The binder covers a patch of strands and loops on a bacterial KTSC domain-containing protein, where aromatic and aliphatic side chains lie beside an arginine-rich loop and an aspartate. It is an antibody Fv, with chains VH and VL.

Target sequence: MKRRPVSSSSLASVGYDEPTSTLEIEFTSGSVYQYFDVPAEVYSDLMSASCLGRFFSRRVRGRYRYLPL

Starting design: VH: EVQLLESGGGVVQPGGSLRLSCAASGFTFRNYNMNWVRQAPGRGLEWVSAIIALSDITYYADSVKGRFTISRDNSKNTLYLQMNSLRAEDTAVYYCAKPGDFPGGRPGDHMLGYWGQGTLVTVSS VL: DIVMTQSPLSLPVTPGEPASISCRSSQSVQTKNGINFFDWYLQKPGQSPQLLIYLASNRYSGVPDRFSGSGSGTDFTLKISRVEAEDVGVYYCMQSRRFTYTFGQGTRLEIK

The two are predicted to dock like this:
């Protein structure tokens, strides 16, 4: 999945595939995870958030099934 | 070596309360979701509850929602299950379960790779 | 809740023969990009359950290669190519696609 670099202390890049509703996140640790059934508005809100790490922790982590890549 | 040791089971009357503990060792406890699964005597497995790593997010089976509370203490490497308003159908062996790892040692989310020996809860009048 | 239905519920086998266990879910356990959140577990007599297969087809660490899993969506199969005496126990399927996680009712494998 193609990802955009982001400015964050914990996230390095973020991608989204709307046909499959799959959010992909590369963390600054180098780990990459896919999150499933993520609504497009959650992705849009993440990319517009003032602090992406906080948004991830509050709105994504633990709320969607995920796998590491 | 991963170890999970449940305790706190016993005999209690309907409407009573028990608190189960699961002592964990051999892994970085705070990084893993943790689960309770139960098995009534002579019956199959029933997932009860999960607590999500590094968050305050919890999930419960409908049969226990509002009566059971899952919690953890990362400084003690201990998982808890507070069981209130106990009913006869809660009689079971209660297992603590940890996700396995994906290849490369990355914490799993969902597959229950390690289980304790269980602790018996009997709700009897 | 997603209901998991196993068949058969009792499976007598002769040692050295193959065995096959089916599990059907009331809803798809597959993501839109094809990931099946589906596991198989074995509970041997007097023991805690142990993980055999995760994500439908991956053998967990230490599981012999005579065990294999297949299927997708709503229909899944566990196969044992040559049953050994140590394989006796109750086999459970489980979905982890959605909370609440749910198990099948179990399949008791016995040596006849």

All structures and outcomes here come from computation, not measurement. Numbering runs sequentially along each chain. Binder residues carry VH or VL, and residues without a chain label belong to the target. Each design is compared with the working design, the best one so far.

## Design 1

Problem: What does VL S96H, in CDR-L3, do to the starting design?

Solution: It is predicted to be harmless. VL His96 keeps the backbone hydrogen bond to Arg65 and adds one through its side chain, while VL Tyr101 stops packing against that arginine. Gain and loss may cancel, and the serine stays.

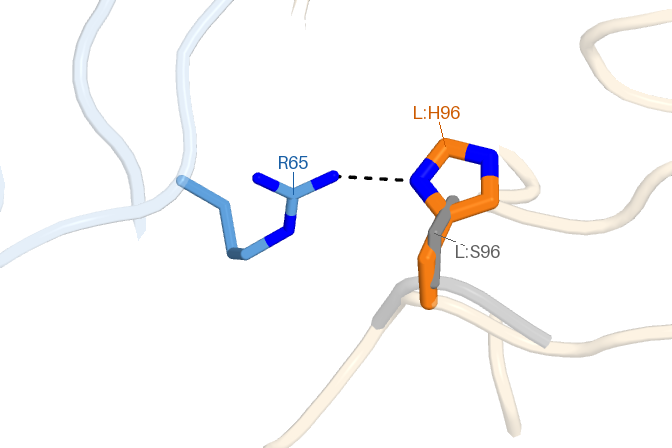
VL S96H beside Arg65, with the old side chain gray, the new one orange and the target blue. The close-ups each come from a single predicted structure, whose polar contacts are dashed; a bond that most other predictions lack is treated as absent in the text.

## Design 2

Problem: How does VH L54T in CDR-H2 fare together with VL L55M in CDR-L2?

Solution: Computed binding holds level, and neither is kept. The new side chains still rest against Arg61 and Leu67, respectively. The backbone hydrogen bond to Arg61 and the contact of VL Phe99 with Arg65 go, while VL Asn33 gains a hydrogen bond to Gln34.

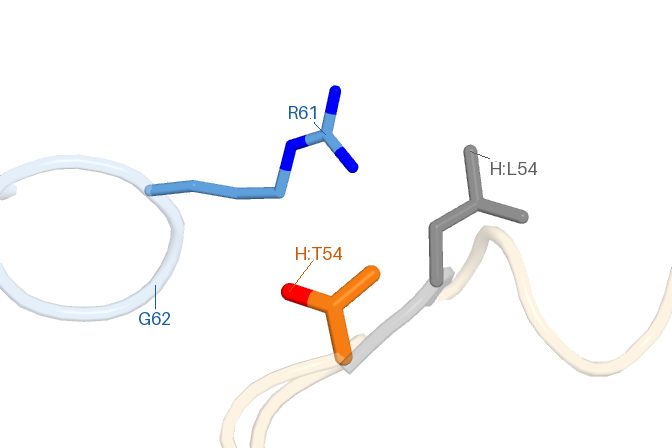
VH L54T beside Arg61 and Gly62.

## Design 3

Problem: What follows from VL K32W/S96T, in CDR-L1 and CDR-L3?

Solution: The predicted effect is negative. VL Trp32 meets Thr20 as the lysine did. Arg65 gains a hydrogen bond from VL Thr96 and contact with VH His110, but loses VL Phe99 and VL Tyr101. Those aromatic partners may matter more, though neither change can be blamed separately.

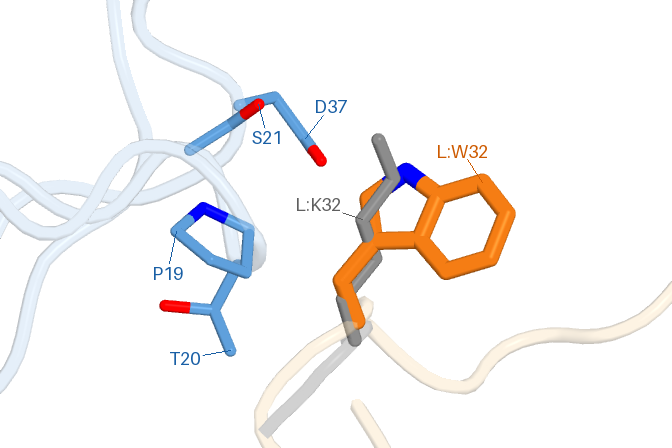
VL K32W with Pro19, Thr20, Ser21 and Asp37.

## Design 4

Problem: VL F37L trades a CDR-L1 ring for a smaller hydrophobic group. What happens?

Solution: Computed binding goes down. VL Phe37 spans Phe36, Arg65 and Leu67, whereas leucine reaches only Arg65. A new hydrogen bond from VL Asn33 to Gln34 apparently cannot replace the ring's broad coverage.

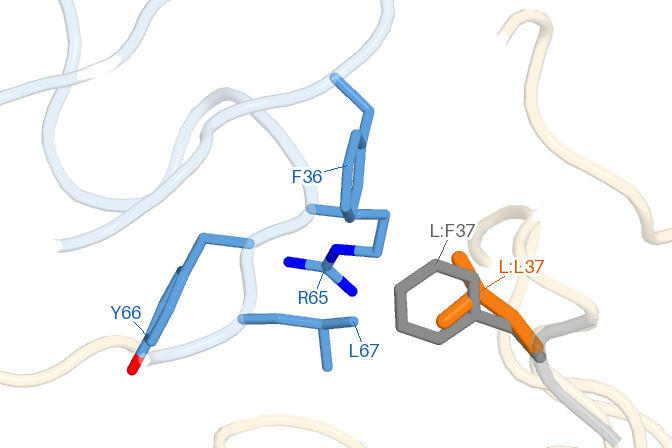
VL F37L among Phe36, Arg65, Tyr66 and Leu67.

## Design 5

Problem: What is the effect of VH I57H/F102P, in CDR-H2 and CDR-H3?

Solution: The pair is expected to hurt. VH His57 hydrogen-bonds to Arg63 but leaves Gly62. Proline gives up the phenylalanine's contacts with Leu67 and Pro68, and VH Arg106 loses its bond to the Leu69 backbone. The loosened CDR-H3 is a plausible cause, though it is not isolated.

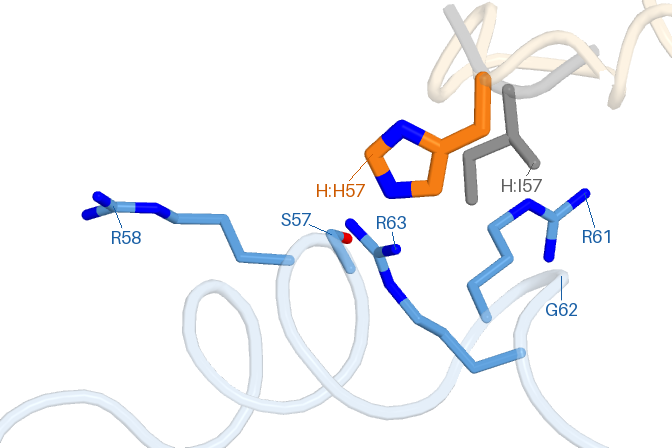
VH I57H near Arg61, Gly62 and Arg63.

## Design 6

Problem: How does the interface respond to VL T31H in CDR-L1?

Solution: Computed binding goes down sharply. Histidine keeps the threonine's contact with Phe36, reaches Thr20 and hydrogen-bonds to Asp37. Elsewhere, packing is lost between VH Ile57 and Arg63 and between VL Tyr101 and Arg65. The bulkier residue may shift the binder, but the contacts do not explain so large a drop.

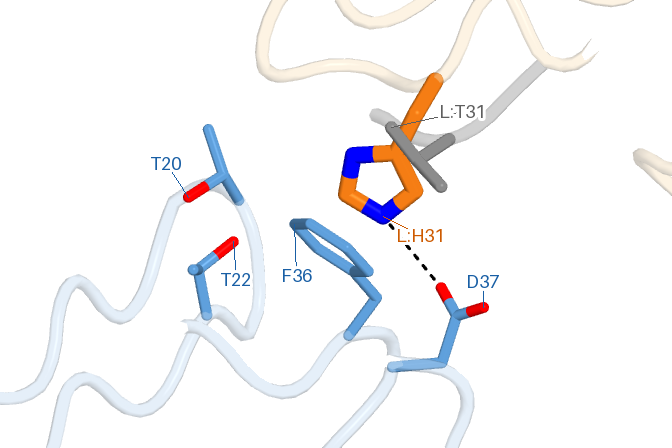
VL T31H with Thr20, Thr22, Phe36 and Asp37.

## Design 7

Problem: VH R106F/D109I makes two charged CDR-H3 residues hydrophobic. What results?

Solution: This is predicted to be harmful. VH Phe106 lies against Ser31 and Tyr33, abandoning the arginine's hold on Pro68 and the Leu69 backbone. VH Ile109 touches Arg65 and Tyr66 but cannot form the aspartate's salt bridge to Arg65. Nonpolar contact seems a poor substitute for these polar links.

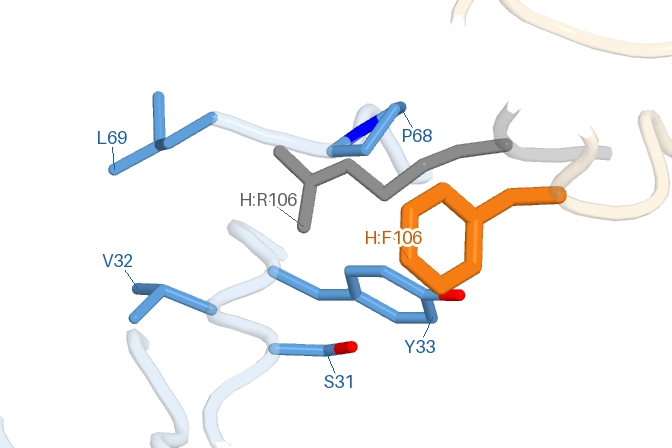
VH R106F with Ser31, Tyr33, Pro68 and Leu69.

## Design 8

Problem: Where does VH A53Y/L54M, in CDR-H2, leave the design?

Solution: The predicted effect is neutral. Tyrosine leans on Arg61, which alanine only grazes, and methionine preserves the leucine's packing and backbone hydrogen bond there. Extra contact with Arg61 seems to add little, and the start remains the working design.

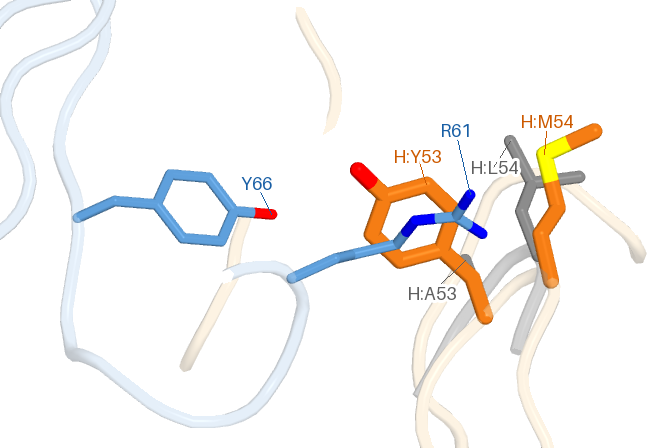
VH A53Y/L54M with Arg61 and Tyr66.

## Design 9

Problem: What comes of pairing VH I57V in CDR-H2 with VL F99Y in CDR-L3?

Solution: Computed binding goes up, and this becomes the working design. The shorter valine draws back from Gly62 and Arg63, while tyrosine keeps a ring against Arg65. The benefit may be indirect, as VH Ser55 now meets Arg61 and VL Arg98 forms a salt bridge with Asp37.

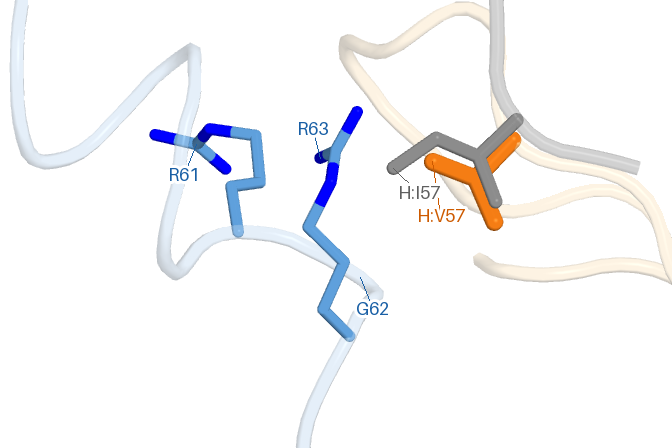
VH I57V near Arg61, Gly62 and Arg63.

## Design 10

Problem: VL R97D reverses a charge in CDR-L3. What does that do?

Solution: The predicted effect is positive, and the change is carried forward. A salt bridge with Asp37 gives way to two neighbouring negative charges, so local electrostatics do not explain the result. The VL Arg98 salt bridge also goes, as does packing of VH Ser55 on Arg61 and VH Asp109 on Arg65. However, VL Thr31 now touches Asp37, and VL Lys32 hydrogen-bonds to Ser21 and, through its backbone, to Asp37. A better seated CDR-L1 may outweigh the losses.

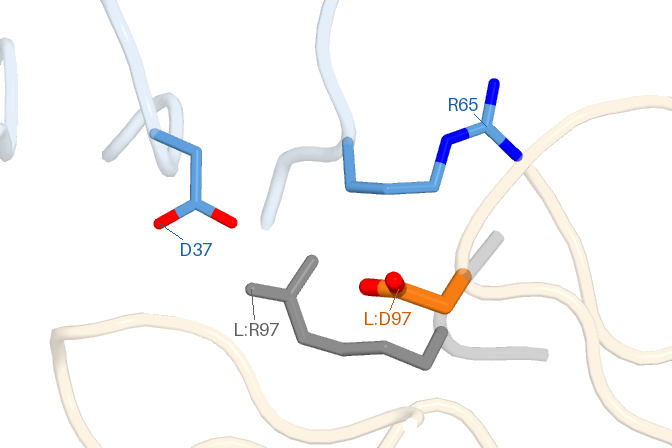
VL R97D with Asp37 and Arg65.

## Design 11

Problem: What if VH V57I returns isoleucine to CDR-H2?

Solution: Computed binding is about unchanged, so valine stays. Isoleucine regains close contact with Gly62 and Arg63 to no evident benefit. This hints that VL F99Y mattered more in design 9, although the background differs.

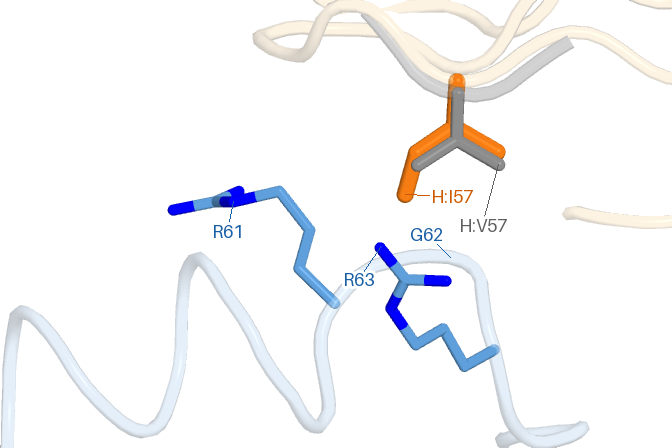
VH V57I near Arg61, Gly62 and Arg63.

## Design 12

Problem: How does VL N33K, adding a positive charge to CDR-L1, fare?

Solution: It is expected neither to help nor to hurt, and is not kept. Lysine retains the contacts with Thr20 and Phe36 and hydrogen-bonds to Gln34. VH Ser55 regains Arg61, but VL Tyr101 loses its packing on Arg65, perhaps evening the balance.

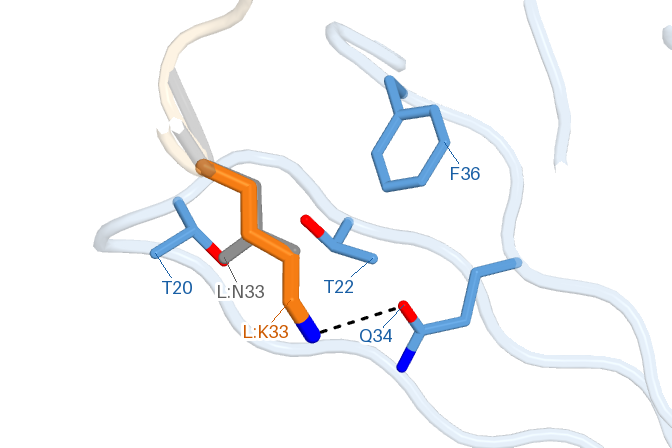
VL N33K with Thr20, Thr22, Gln34 and Phe36.

## Design 13

Problem: What happens when that lysine comes with the original CDR-L3 arginine, as VL N33K/D97R?

Solution: Computed binding goes down. VL Arg97 restores the salt bridge with Asp37, while VL Thr31 loses touch with that residue. VL Lys33 sits against Gln34 and Phe36, off Thr20. Since the lysine alone is neutral, the arginine is the likely cause, in agreement with design 10.

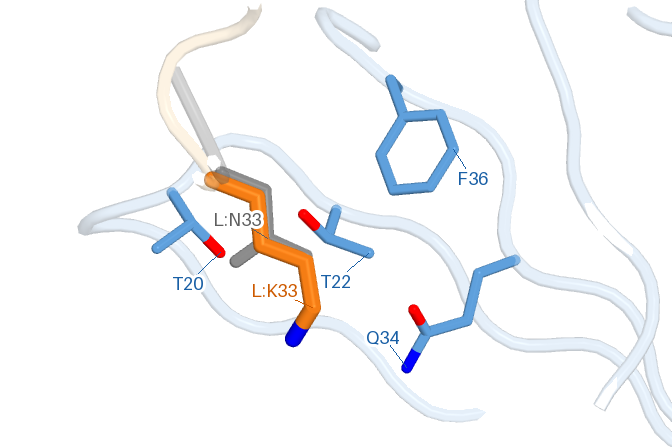
VL N33K near Thr20, Thr22, Gln34 and Phe36.

## Design 14

Problem: VH Y59V and VL Y101V replace tyrosines in CDR-H2 and CDR-L3. With what result?

Solution: Together they are predicted to be harmful. Valine is short and has no hydroxyl, so the respective hydrogen bonds to the Gly62 backbone and Arg65 vanish, and neither position keeps a lasting contact. New contacts from VH Ser55, VH Val57 and VH His110 to the same loop apparently fail to compensate.

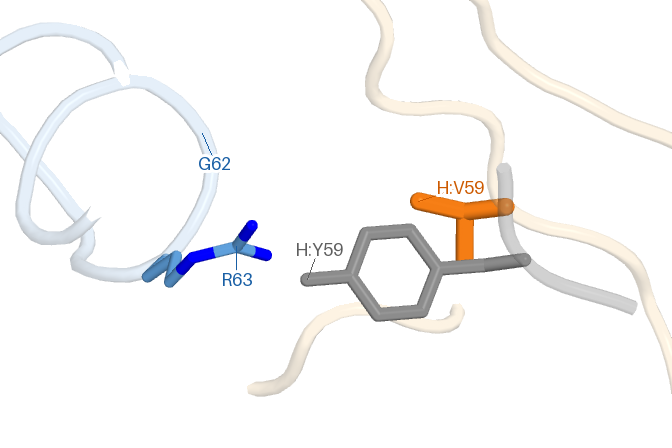
VH Y59V beside Gly62 and Arg63.

## Design 15

Problem: What does VL N33A/Y99M, in CDR-L1 and CDR-L3, bring?

Solution: It is expected to help, and both changes join the working design. Alanine keeps Phe36 but releases Thr20. Methionine lies along Arg63, Tyr64 and Arg65, where tyrosine met only Arg65. VH Asp109 and VH His110 also close on Arg65, and VH Asp109 hydrogen-bonds to the Tyr66 backbone. A flexible side chain may follow this loop better than a ring, though neither change is tested alone.

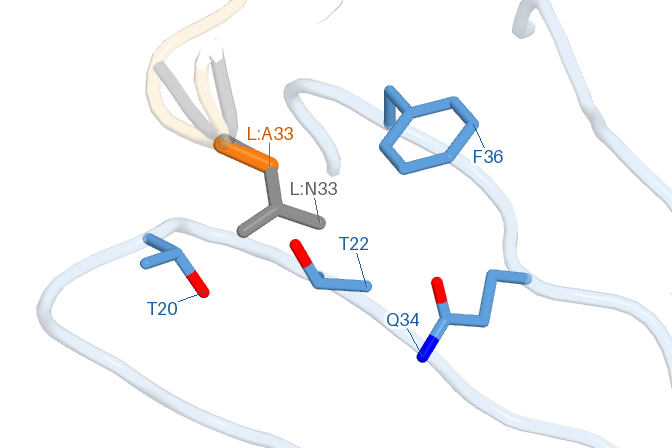
VL N33A with Thr20, Thr22, Gln34 and Phe36.

## Design 16

Problem: How does VL T31N/I35W, within CDR-L1, affect the design?

Solution: The predicted effect is negative. Tryptophan keeps Phe36 and Leu67, adding Leu69 and a hydrogen bond to Gln34, but asparagine leaves Asp37 and only brushes Phe36. Although VL Asp97 gains a backbone bond to Arg65, VH Asp109 stops packing there, and VH Ile52 and VH Tyr59 both lose Gly62. Reshaping CDR-L1 may tilt VH away from the target.

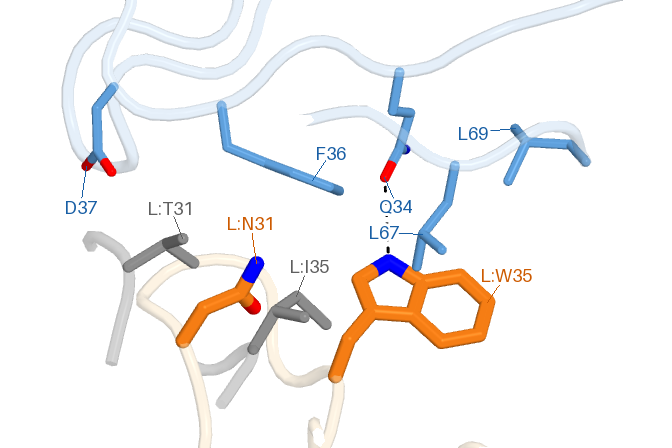
VL T31N/I35W with Gln34, Phe36, Asp37, Leu67 and Leu69.

## What the target wants

Design 15 is the best overall, with computed binding far above the start and a confidently modelled interface. It carries VH I57V and VL N33A/R97D/F99M.

Final design: VH: EVQLLESGGGVVQPGGSLRLSCAASGFTFRNYNMNWVRQAPGRGLEWVSAIIALSDVTYYADSVKGRFTISRDNSKNTLYLQMNSLRAEDTAVYYCAKPGDFPGGRPGDHMLGYWGQGTLVTVSS VL: DIVMTQSPLSLPVTPGEPASISCRSSQSVQTKAGINFFDWYLQKPGQSPQLLIYLASNRYSGVPDRFSGSGSGTDFTLKISRVEAEDVGVYYCMQSDRMTYTFGQGTRLEIK

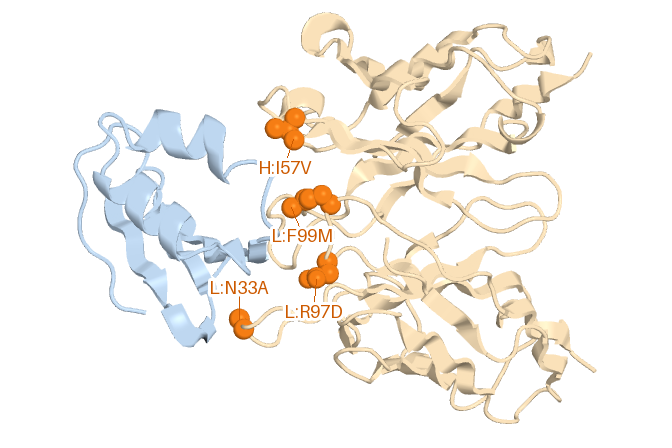
The final complex, target pale blue and binder pale orange, with side chains that differ from the start as orange spheres.

The predictions favor surrounding Arg65 with an acid at VH 109, a hydrogen-bonding tyrosine at VL 101 and backbone bonds from CDR-L3. They also favor methionine at VL 99, at least alongside alanine at VL 33. The hydrophobic surface of Phe36, Leu67 and Pro68 appears to suit rings at VL 37 and VH 102, while VH Tyr59 and VH Arg106 hold the target's backbone. Several of these preferences rest on paired changes.

Near Asp37, the predictions favor a small threonine at VL 31 and aspartate over arginine at VL 97, despite the like charges. VH 53, 54 and 57 tolerate some variation. The changes to avoid are those that enlarge VL 31, shrink the aromatic contacts or strip CDR-H3 of its polar links.